A binder for this site on a putative pre-16S rRNA nuclease from Pseudomonadota had to suit several kinds of chemistry at once. Small polar residues on strands and loops lay beside leucines and a tryptophan, with acidic and basic side chains close by. The problem was to cover the nonpolar surface without burying polar groups that had no partner.

The target sequence was: MSERSFLAFDFGTRTVGVASGNTLTGTATPLTSLALQGDARWGAITRLLAEWRPDAIVVGVPFHPDGAAHVNTRRARRFAADLASRYGLPVHEVDERYTTTAARERGATDLDAAAAAIILEQFLANGS

The starting design, an 88-residue minibinder, was: SELFKLIKKGLRKAGKKVAKTRNPDAAKNKKVLEDLKKIFLNSVSKKEREIYKKMSRKAEKLVLYILLELKTGKISEEKIEETIDKIQ

The two are predicted to dock like this:
């Protein structure tokens, strides 16, 4: 297994939170949020991936509290599929129930980027 | 290998330096990876910089990911040796 570095995305229709992390430390760092949509968003993601060059991508996928899919589940999965198609990197999905709440409880100032970091730390803890 | 020795030496020296200049908001600097790369290269010898040039882009970025976590305080200086032990 050679996946050691990651970018994670907390998908939203208005914003996307971004974090970086790695398997050696097992921790993640909030990077930024992208308040962009459409081609502008993809351009920003392209620049982030060129700069950070991760081994793989992690995408948070929201569900209803009982685990049922809702409309943003499909949107996040489409976003993950588009990432895989555009960049040819492995994409891993993480159930993001409670991630935004955890970020608020920790006093984060960029809630979307903090949520992405929590998603990635969950992935790193479960994949180790 | 010479590559692992370079990575370990660079992480020890550069990691200590960046941990002392901790900035929780460092990731907001668009030049942060470029700055961390400079600190890493300044922590190794001229001969070792030639080994660095042959390093895979993924290995280089992994080093910089770790240095960013030290710079932001996500991990402490005490974690450097534990992290180095995992590099193989």
């Amino acid at each position: 297994m050679s996946e050691r570095s990651f970018l994670a995305f907390d998908f939203g229709t208005r914003t996307v939170g971004v974090a970086s992390g790695n398997t050696l430390t097992g921790t993640a760092t909030p990077l930024t949020s992208l308040a962009l949509q459409g081609d502008a968003r993809w351009g920003a993601i392209t620049r982030l991936l060129a700069e950070w060059r991760p081994d793989a991508i992690v995408v948070g996928v929201p569900f209803h509290p009982d685990g049922a899919a809702h409309v943003n589940t499909r949107r996040a999965r489409r976003f993950a599929a588009d990432l895989a198609s555009r960049y040819g990197l492995p994409v891993h999905e993480v159930d993001e129930r409670y991630t935004t709440t955890a970020a608020r409880e920790r006093g984060a100032t960029d809630l979307d980027a903090a949520a992405a970091a929590i998603i990635l730390e969950q992935f790193l803890a479960n994949g180790s | 290998s010479e590559l692992f020795k370079l990575i370990k030496k660079g992480l020890r020296k550069a990691g200590k330096k960046v941990a002392k200049t901790r900035n929780p908001d460092a990731a907001k600097n668009k030049k942060v990876l470029e700055d961390l790369k400079k600190i890493f290269l300044n922590s190794v010898s001229k001969k070792e910089r030639e080994i660095y040039k042959k390093m895979s882009r993924k290995a280089e970025k992994l080093v910089l990911y770790i240095l960013l976590e030290l710079k932001t305080g996500k991990i402490s200086e005490e974690k450097i040796e534990e992290t180095i032990d995992k590099i193989q």

The binder's fourth helix supplied much of the starting interface, with further contacts from its second and fifth helices and its loops. All structures and outcomes described here were computed from predictions of the binding interface, and none was measured.

The first candidate, L33I, ranked far lower than the starting design. In the binder's second helix, L33 had rested against target E51 and W52, whereas the variant could not be placed reliably. Isoleucine is just as nonpolar but branches nearer the backbone, so side-chain shape or helix stability may have mattered.

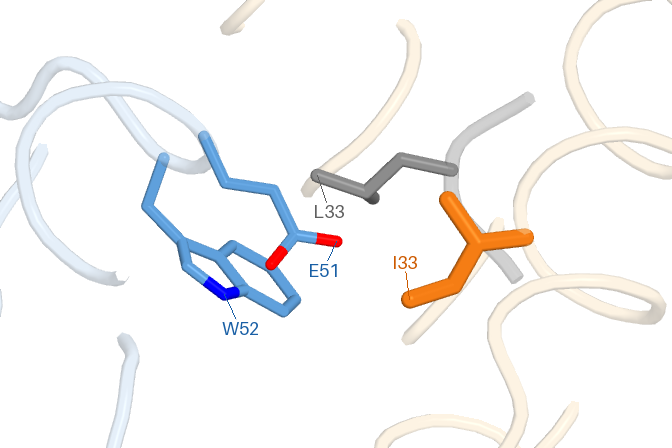
L33I is laid onto the earlier pose beside target E51 and W52, with the old side chain gray, the new one orange and target residues blue. Here and below, any dashes link polar atoms that lie close in one sampled model; some don't hold up in repeat predictions, and the text doesn't count them.

With Y65L/E69Q/T72Q, all in the fourth helix, the modelled interface deteriorated sharply. Binder Y65 had covered target S5, S20, G21 and W52 and hydrogen-bonded to the W52 backbone. Binder E69 had hydrogen-bonded to target N22, T25 and T27, while binder T72 only grazed target T29. No dependable pose emerged. Losing the aromatic ring or the carboxylate could have been costly, but their effects were not separated.

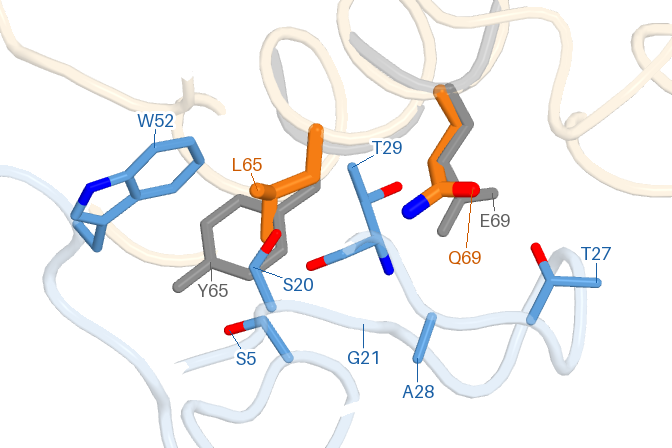
Y65L and E69Q are overlaid on the earlier pose, with target residues including S20, T27 and W52.

K86N, in the fifth helix, was expected to reduce affinity greatly. The lysine had lain against target L24 and hydrogen-bonded to its backbone, and the variant had no convincing placement. Asparagine can also donate hydrogen bonds, but it probably lacked the reach to do both jobs.

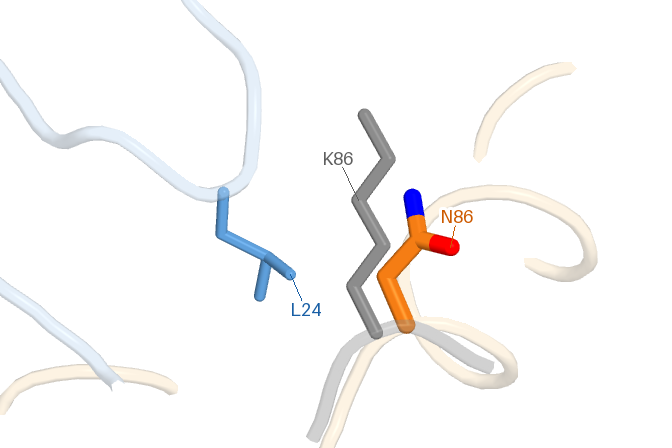
K86N is shown beside target L24.

The candidate R57E/I66W/I87Y ranked far below the start. Binder R57 had sat near the like-charged target R53, so glutamate was a reasonable match there. However, binder I66 had touched target L24 and T25, and binder I87 had also met L24. Two large rings may have crowded that target loop, although the prediction gave no trustworthy arrangement in which to check this.

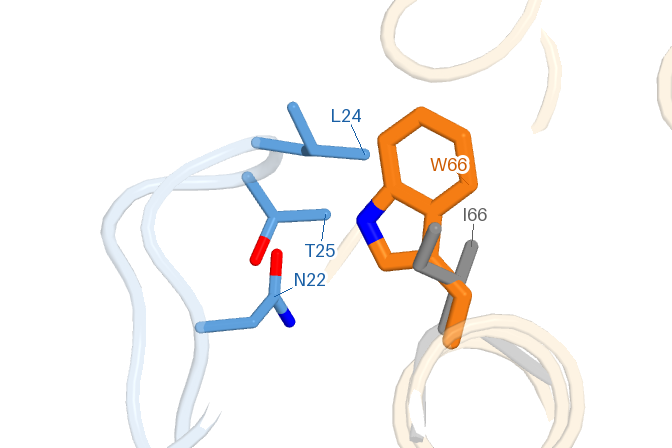
I66W is superimposed on the earlier pose near target N22, L24 and T25.

L33E made the modelled interface deteriorate severely. The leucine's contacts with target E51 and W52 gave way to an uncertain pose. A carboxylate would plausibly repel E51 and cover the tryptophan poorly. Together with L33I, this suggested that the position needed both the shape and the nonpolar character of leucine.

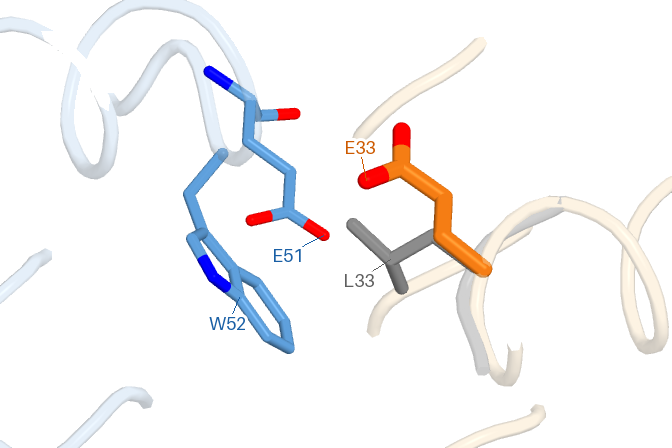
L33E is laid onto the earlier pose next to target E51 and W52.

The mutation I66L ranked much lower as well. From the fourth helix, isoleucine had fitted against target L24 and T25, and with leucine the binder found no well-defined position. Since the two residues are isomers, the fit appeared to depend on where the side chain branched.

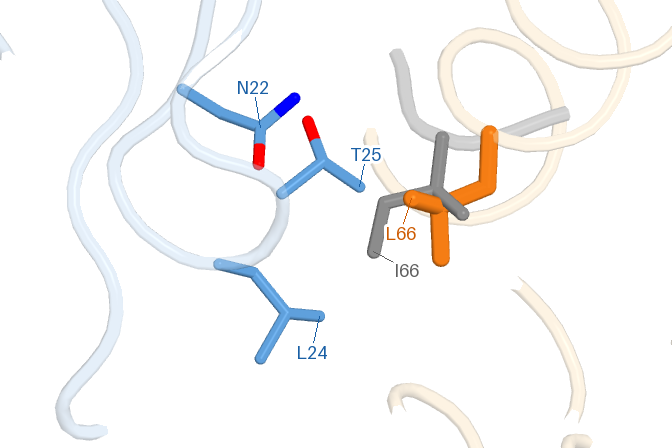
I66L appears with target N22, L24 and T25.

For K61E, the prediction was a large reduction in affinity. This fourth-helix lysine had donated a hydrogen bond to the backbone of target E51 while lying along W52 and R53. The variant's placement was unresolved. Glutamate might have attracted R53, but it cannot donate to a backbone carbonyl and may have been repelled by the E51 side chain.

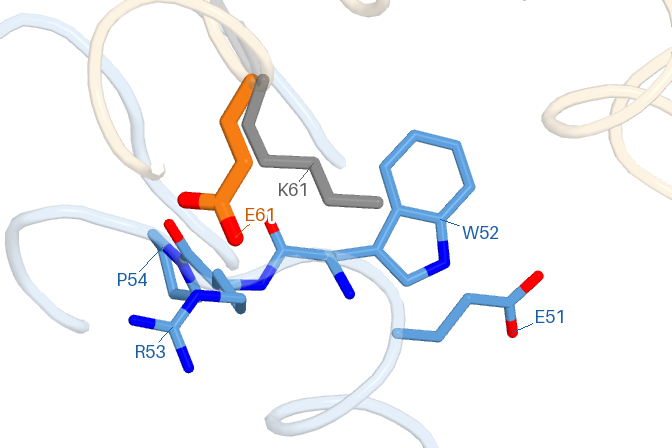
K61E is overlaid on the earlier pose with target E51, W52, R53 and P54.

With K61R, the modelled interface improved greatly, and this candidate became the best design so far. Arginine kept the hydrogen bond to the target E51 backbone and the packing against R53, although it lost contact with W52 and brought its positive charge near that of R53. Its broad, flat guanidinium group may have suited this surface, since arginines can stack despite their charge. The contacts alone did not explain so large a gain.

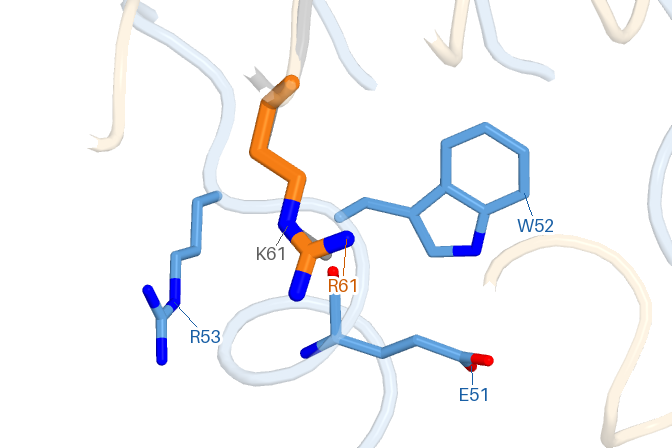
K61R is shown with target E51, W52 and R53.

Adding L68I to the K61R design gave a candidate that ranked far lower. Binder L68 had reached target T29 and W52 from the fourth helix, and no reliable complex was predicted after the swap. As at binder position 33, moving the branch toward the backbone may have spoiled the packing or strained the helix.

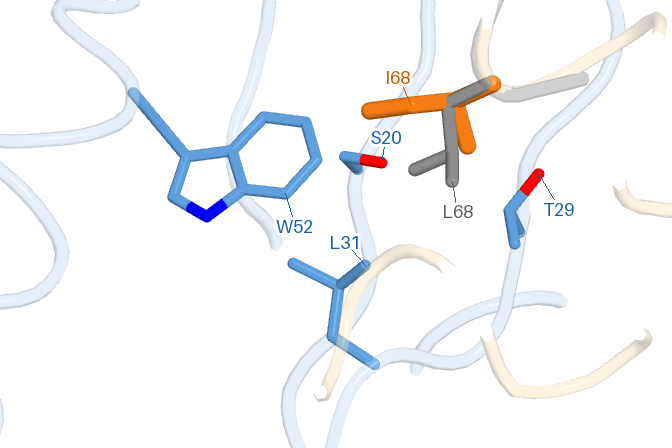
L68I is set onto the earlier pose among target S20, T29, L31 and W52.

K30H left the ranking essentially unchanged and was not kept. Lysine and histidine alike only brushed target E51 from this binder loop. Binder R61 also lost its hydrogen bond to the target E51 backbone, which suggested that this bond was not the main source of arginine's advantage.

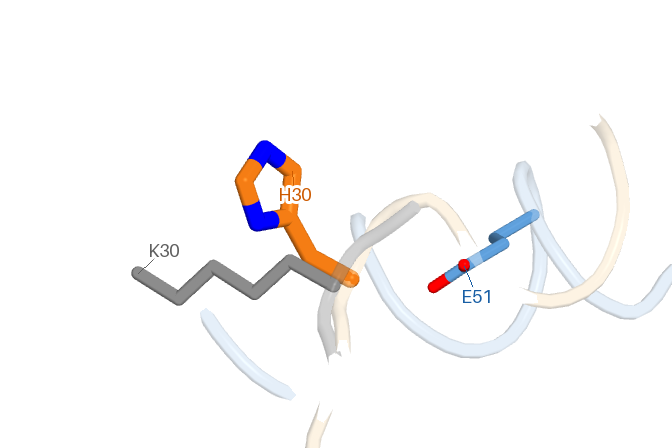
K30H appears near target E51.

Together, L33V/L68I/K74R were expected to reduce affinity substantially. Both binder leucines had touched target W52, while binder K74 had contacted target T27 and A28 and formed a salt bridge with E121. The new binding geometry was uncertain. L68I had already been damaging alone, and valine branches as isoleucine does, so little could be inferred about K74R.

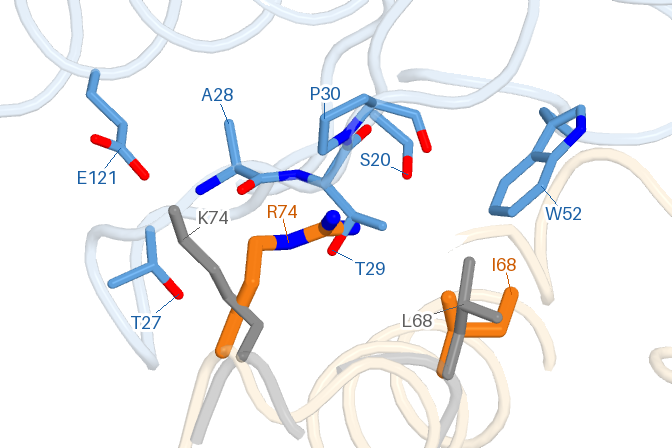
K74R and L68I are laid onto the earlier pose, with target residues including A28, T29, W52 and E121.

After I75T, the modelled interface deteriorated markedly. This binder loop residue had leaned on target T25, and the variant did not settle into a credible pose. Threonine keeps the branching of isoleucine but is smaller and more polar, pointing to a need for nonpolar bulk even against a target threonine.

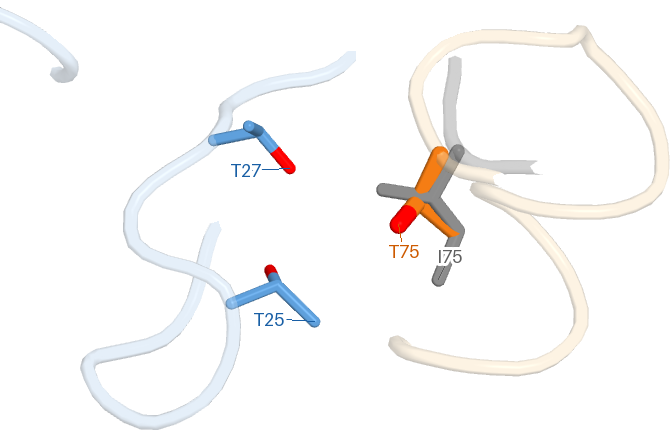
I75T is shown beside target T25 and T27.

The neighbouring loop mutation K74V ranked higher and was carried forward with K61R. Valine packed against target A28 and T29. It gave up the lysine's salt bridge to target E121 and hydrogen bond to the A28 backbone, but also removed a positive charge from near target R106. Binder R61 again lost its bond to the target E51 backbone. Compact packing and relief of repulsion apparently outweighed these polar contacts, which often contribute little when exposed to water.

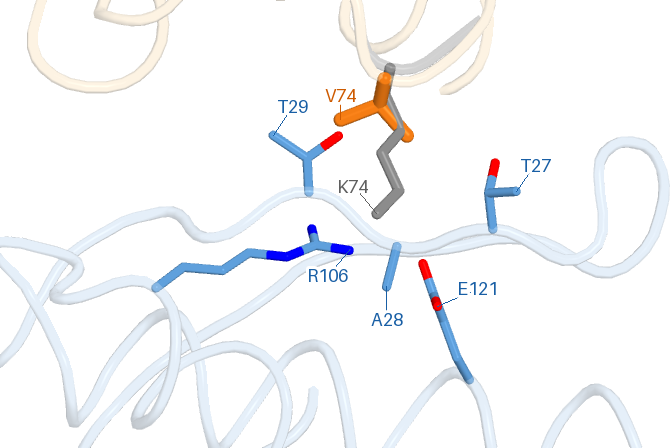
K74V appears with target T27, A28, T29, R106 and E121.

K30P/Y52L/A59D was expected to enhance affinity, and all three mutations entered the best design so far. Binder A59 had made no lasting target contact, whereas D59 formed a salt bridge from the fourth helix to target R4. Binder P30 still only skimmed target E51, and binder position 52, in the third helix, had no steady contact before or after. The salt bridge was the most visible explanation, but a stiffer loop or altered internal packing could also have contributed.

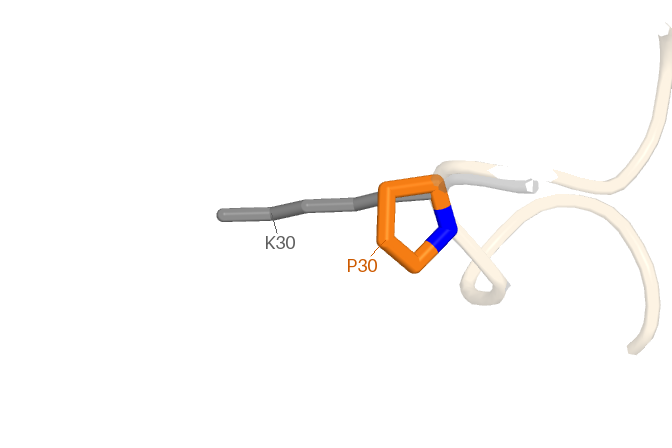
K30P is shown, with no target residue close enough to be drawn.

Against that design, R57K/K58I/R61Y ranked far lower. Binder R57 and R61 had flanked target R53, with R61 packed against it, and binder K58 had lightly touched target R4 and D55. The binder now adopted a different pose in which none of the three new residues held a steady contact. Losing R61 was a plausible cause, though it was not isolated.

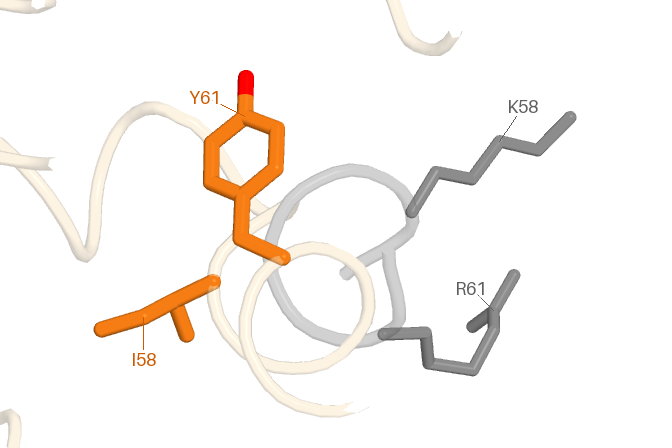
R61Y and K58I are shown with the old binder laid onto the new pose and no target residue near enough to draw.

The modelled interface deteriorated with R61P/Y65T/K86A. Binder P61 still met target R53, but proline tends to disrupt a helix. Binder T65 retained target S20 and G21 while losing S5 and W52, including the backbone hydrogen bond. Binder A86 scarcely reached target L24 and no longer bonded to it. Any of these changes could have mattered, and a new contact between binder T83 and target T25 did not compensate.

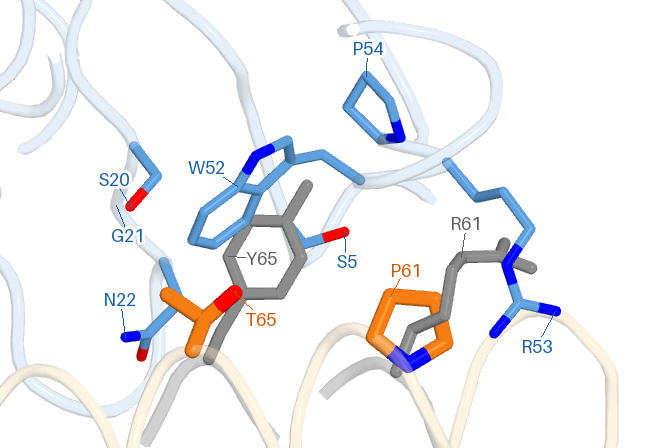
Y65T and R61P appear with target residues including S5, S20, G21, W52 and R53.

D25S/K58E/R61K ranked lower than the best design so far. Binder position 25 had no steady target contact either way, and E58 only grazed target R4. Binder K61 regained the hydrogen bond to the target E51 backbone and still lay against R53. Elsewhere, binder K79 gained contact with target T25, while binder I87 lost target L24. The result agreed with the earlier preference for arginine at position 61, although the accompanying mutations may have shared the cost.

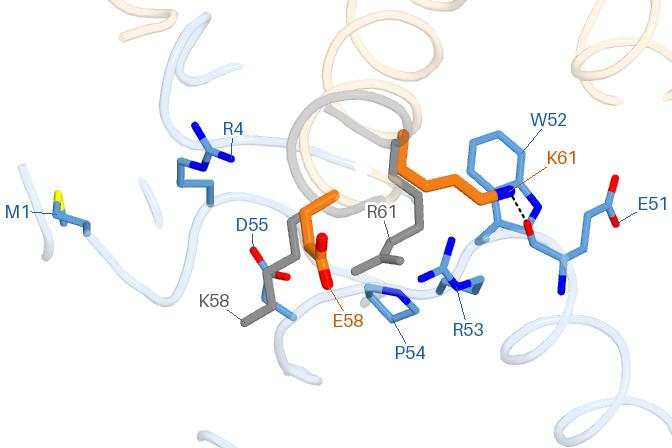
R61K and K58E are shown with target residues including R4, E51, R53 and D55.

On its own, Y65E was expected to reduce affinity. Glutamate still touched target S20, G21 and W52, and it made new hydrogen bonds to S20 and the G21 backbone, while binder T83 picked up target T25. The tyrosine's contact with target S5 and its bond to the W52 backbone were lost. The ring probably filled this patch better, without the cost of stripping water from a charged group.

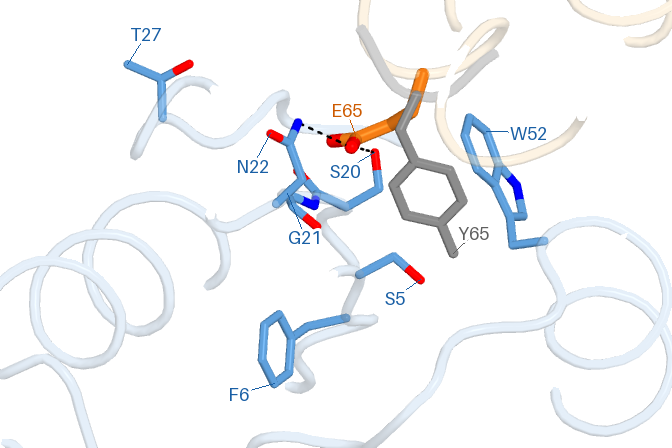
Y65E appears among target residues including S5, S20, G21 and W52.

With Y65R/E69W/I75R, the modelled interface deteriorated steeply. The mutations replaced the tyrosine lying against target W52, the glutamate bonded to target N22, T25 and T27, and the isoleucine covering those two threonines. No pose could be assigned with confidence. Added charge and bulk probably suited these closely fitted positions poorly, but no single mutation could be blamed.

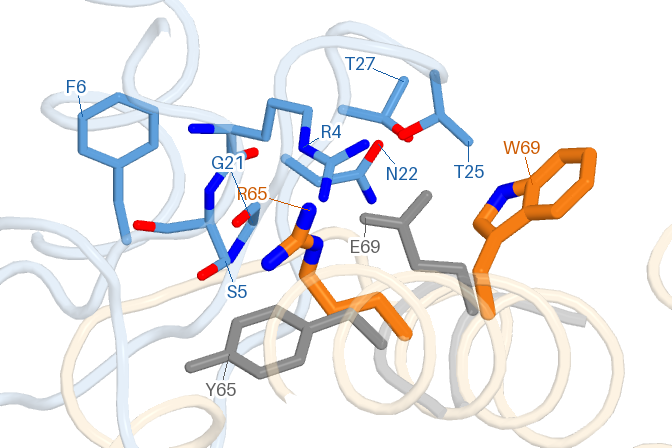
E69W and Y65R are overlaid on the earlier pose, with target residues including S5, G21, N22, T25 and T27.

The best design overall carried K30P/Y52L/A59D/K61R/K74V. It ranked far higher than the start, and its interface was predicted with confidence.

Its sequence was: SELFKLIKKGLRKAGKKVAKTRNPDAAKNPKVLEDLKKIFLNSVSKKEREILKKMSRKDERLVLYILLELKTGVISEEKIEETIDKIQ

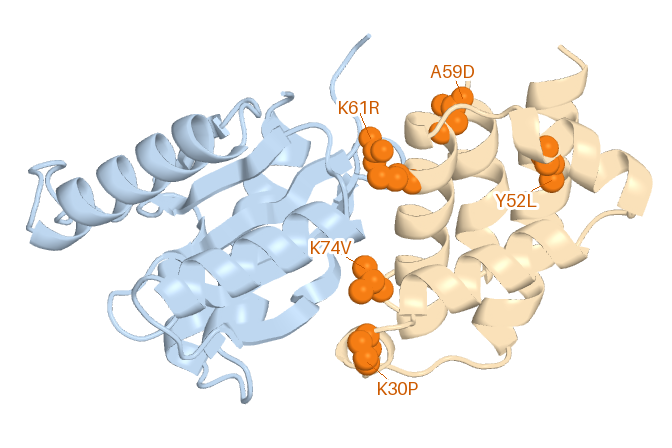
The whole final complex is shown with the target pale blue, the binder pale orange and the side chains that differ from the start as orange spheres.

For this target, the predictions favored a binder helix presenting an aromatic Y65 to target S5, S20, G21 and W52. Beside it, binder E69 accepted hydrogen bonds from target N22, T25 and T27, although it was never varied alone. The surrounding nonpolar positions preferred particular shapes: leucine at binder 33 and 68 against target W52, and isoleucine at binder 66 and 75 against the target loop bearing L24 and T25. The long binder K86 served that same loop with both packing and a backbone hydrogen bond.

Toward the edges, the predictions favored arginine at binder 61 against target R53 and a compact valine at binder 74 against target T29. An aspartate at binder 59 facing target R4 was supported only as part of a combined change. They argued against changing the branching of the packed side chains, shortening K86, making position 75 polar, or placing an acid at binder 33, 61 or 65, even where, as at 65, it brought new hydrogen bonds.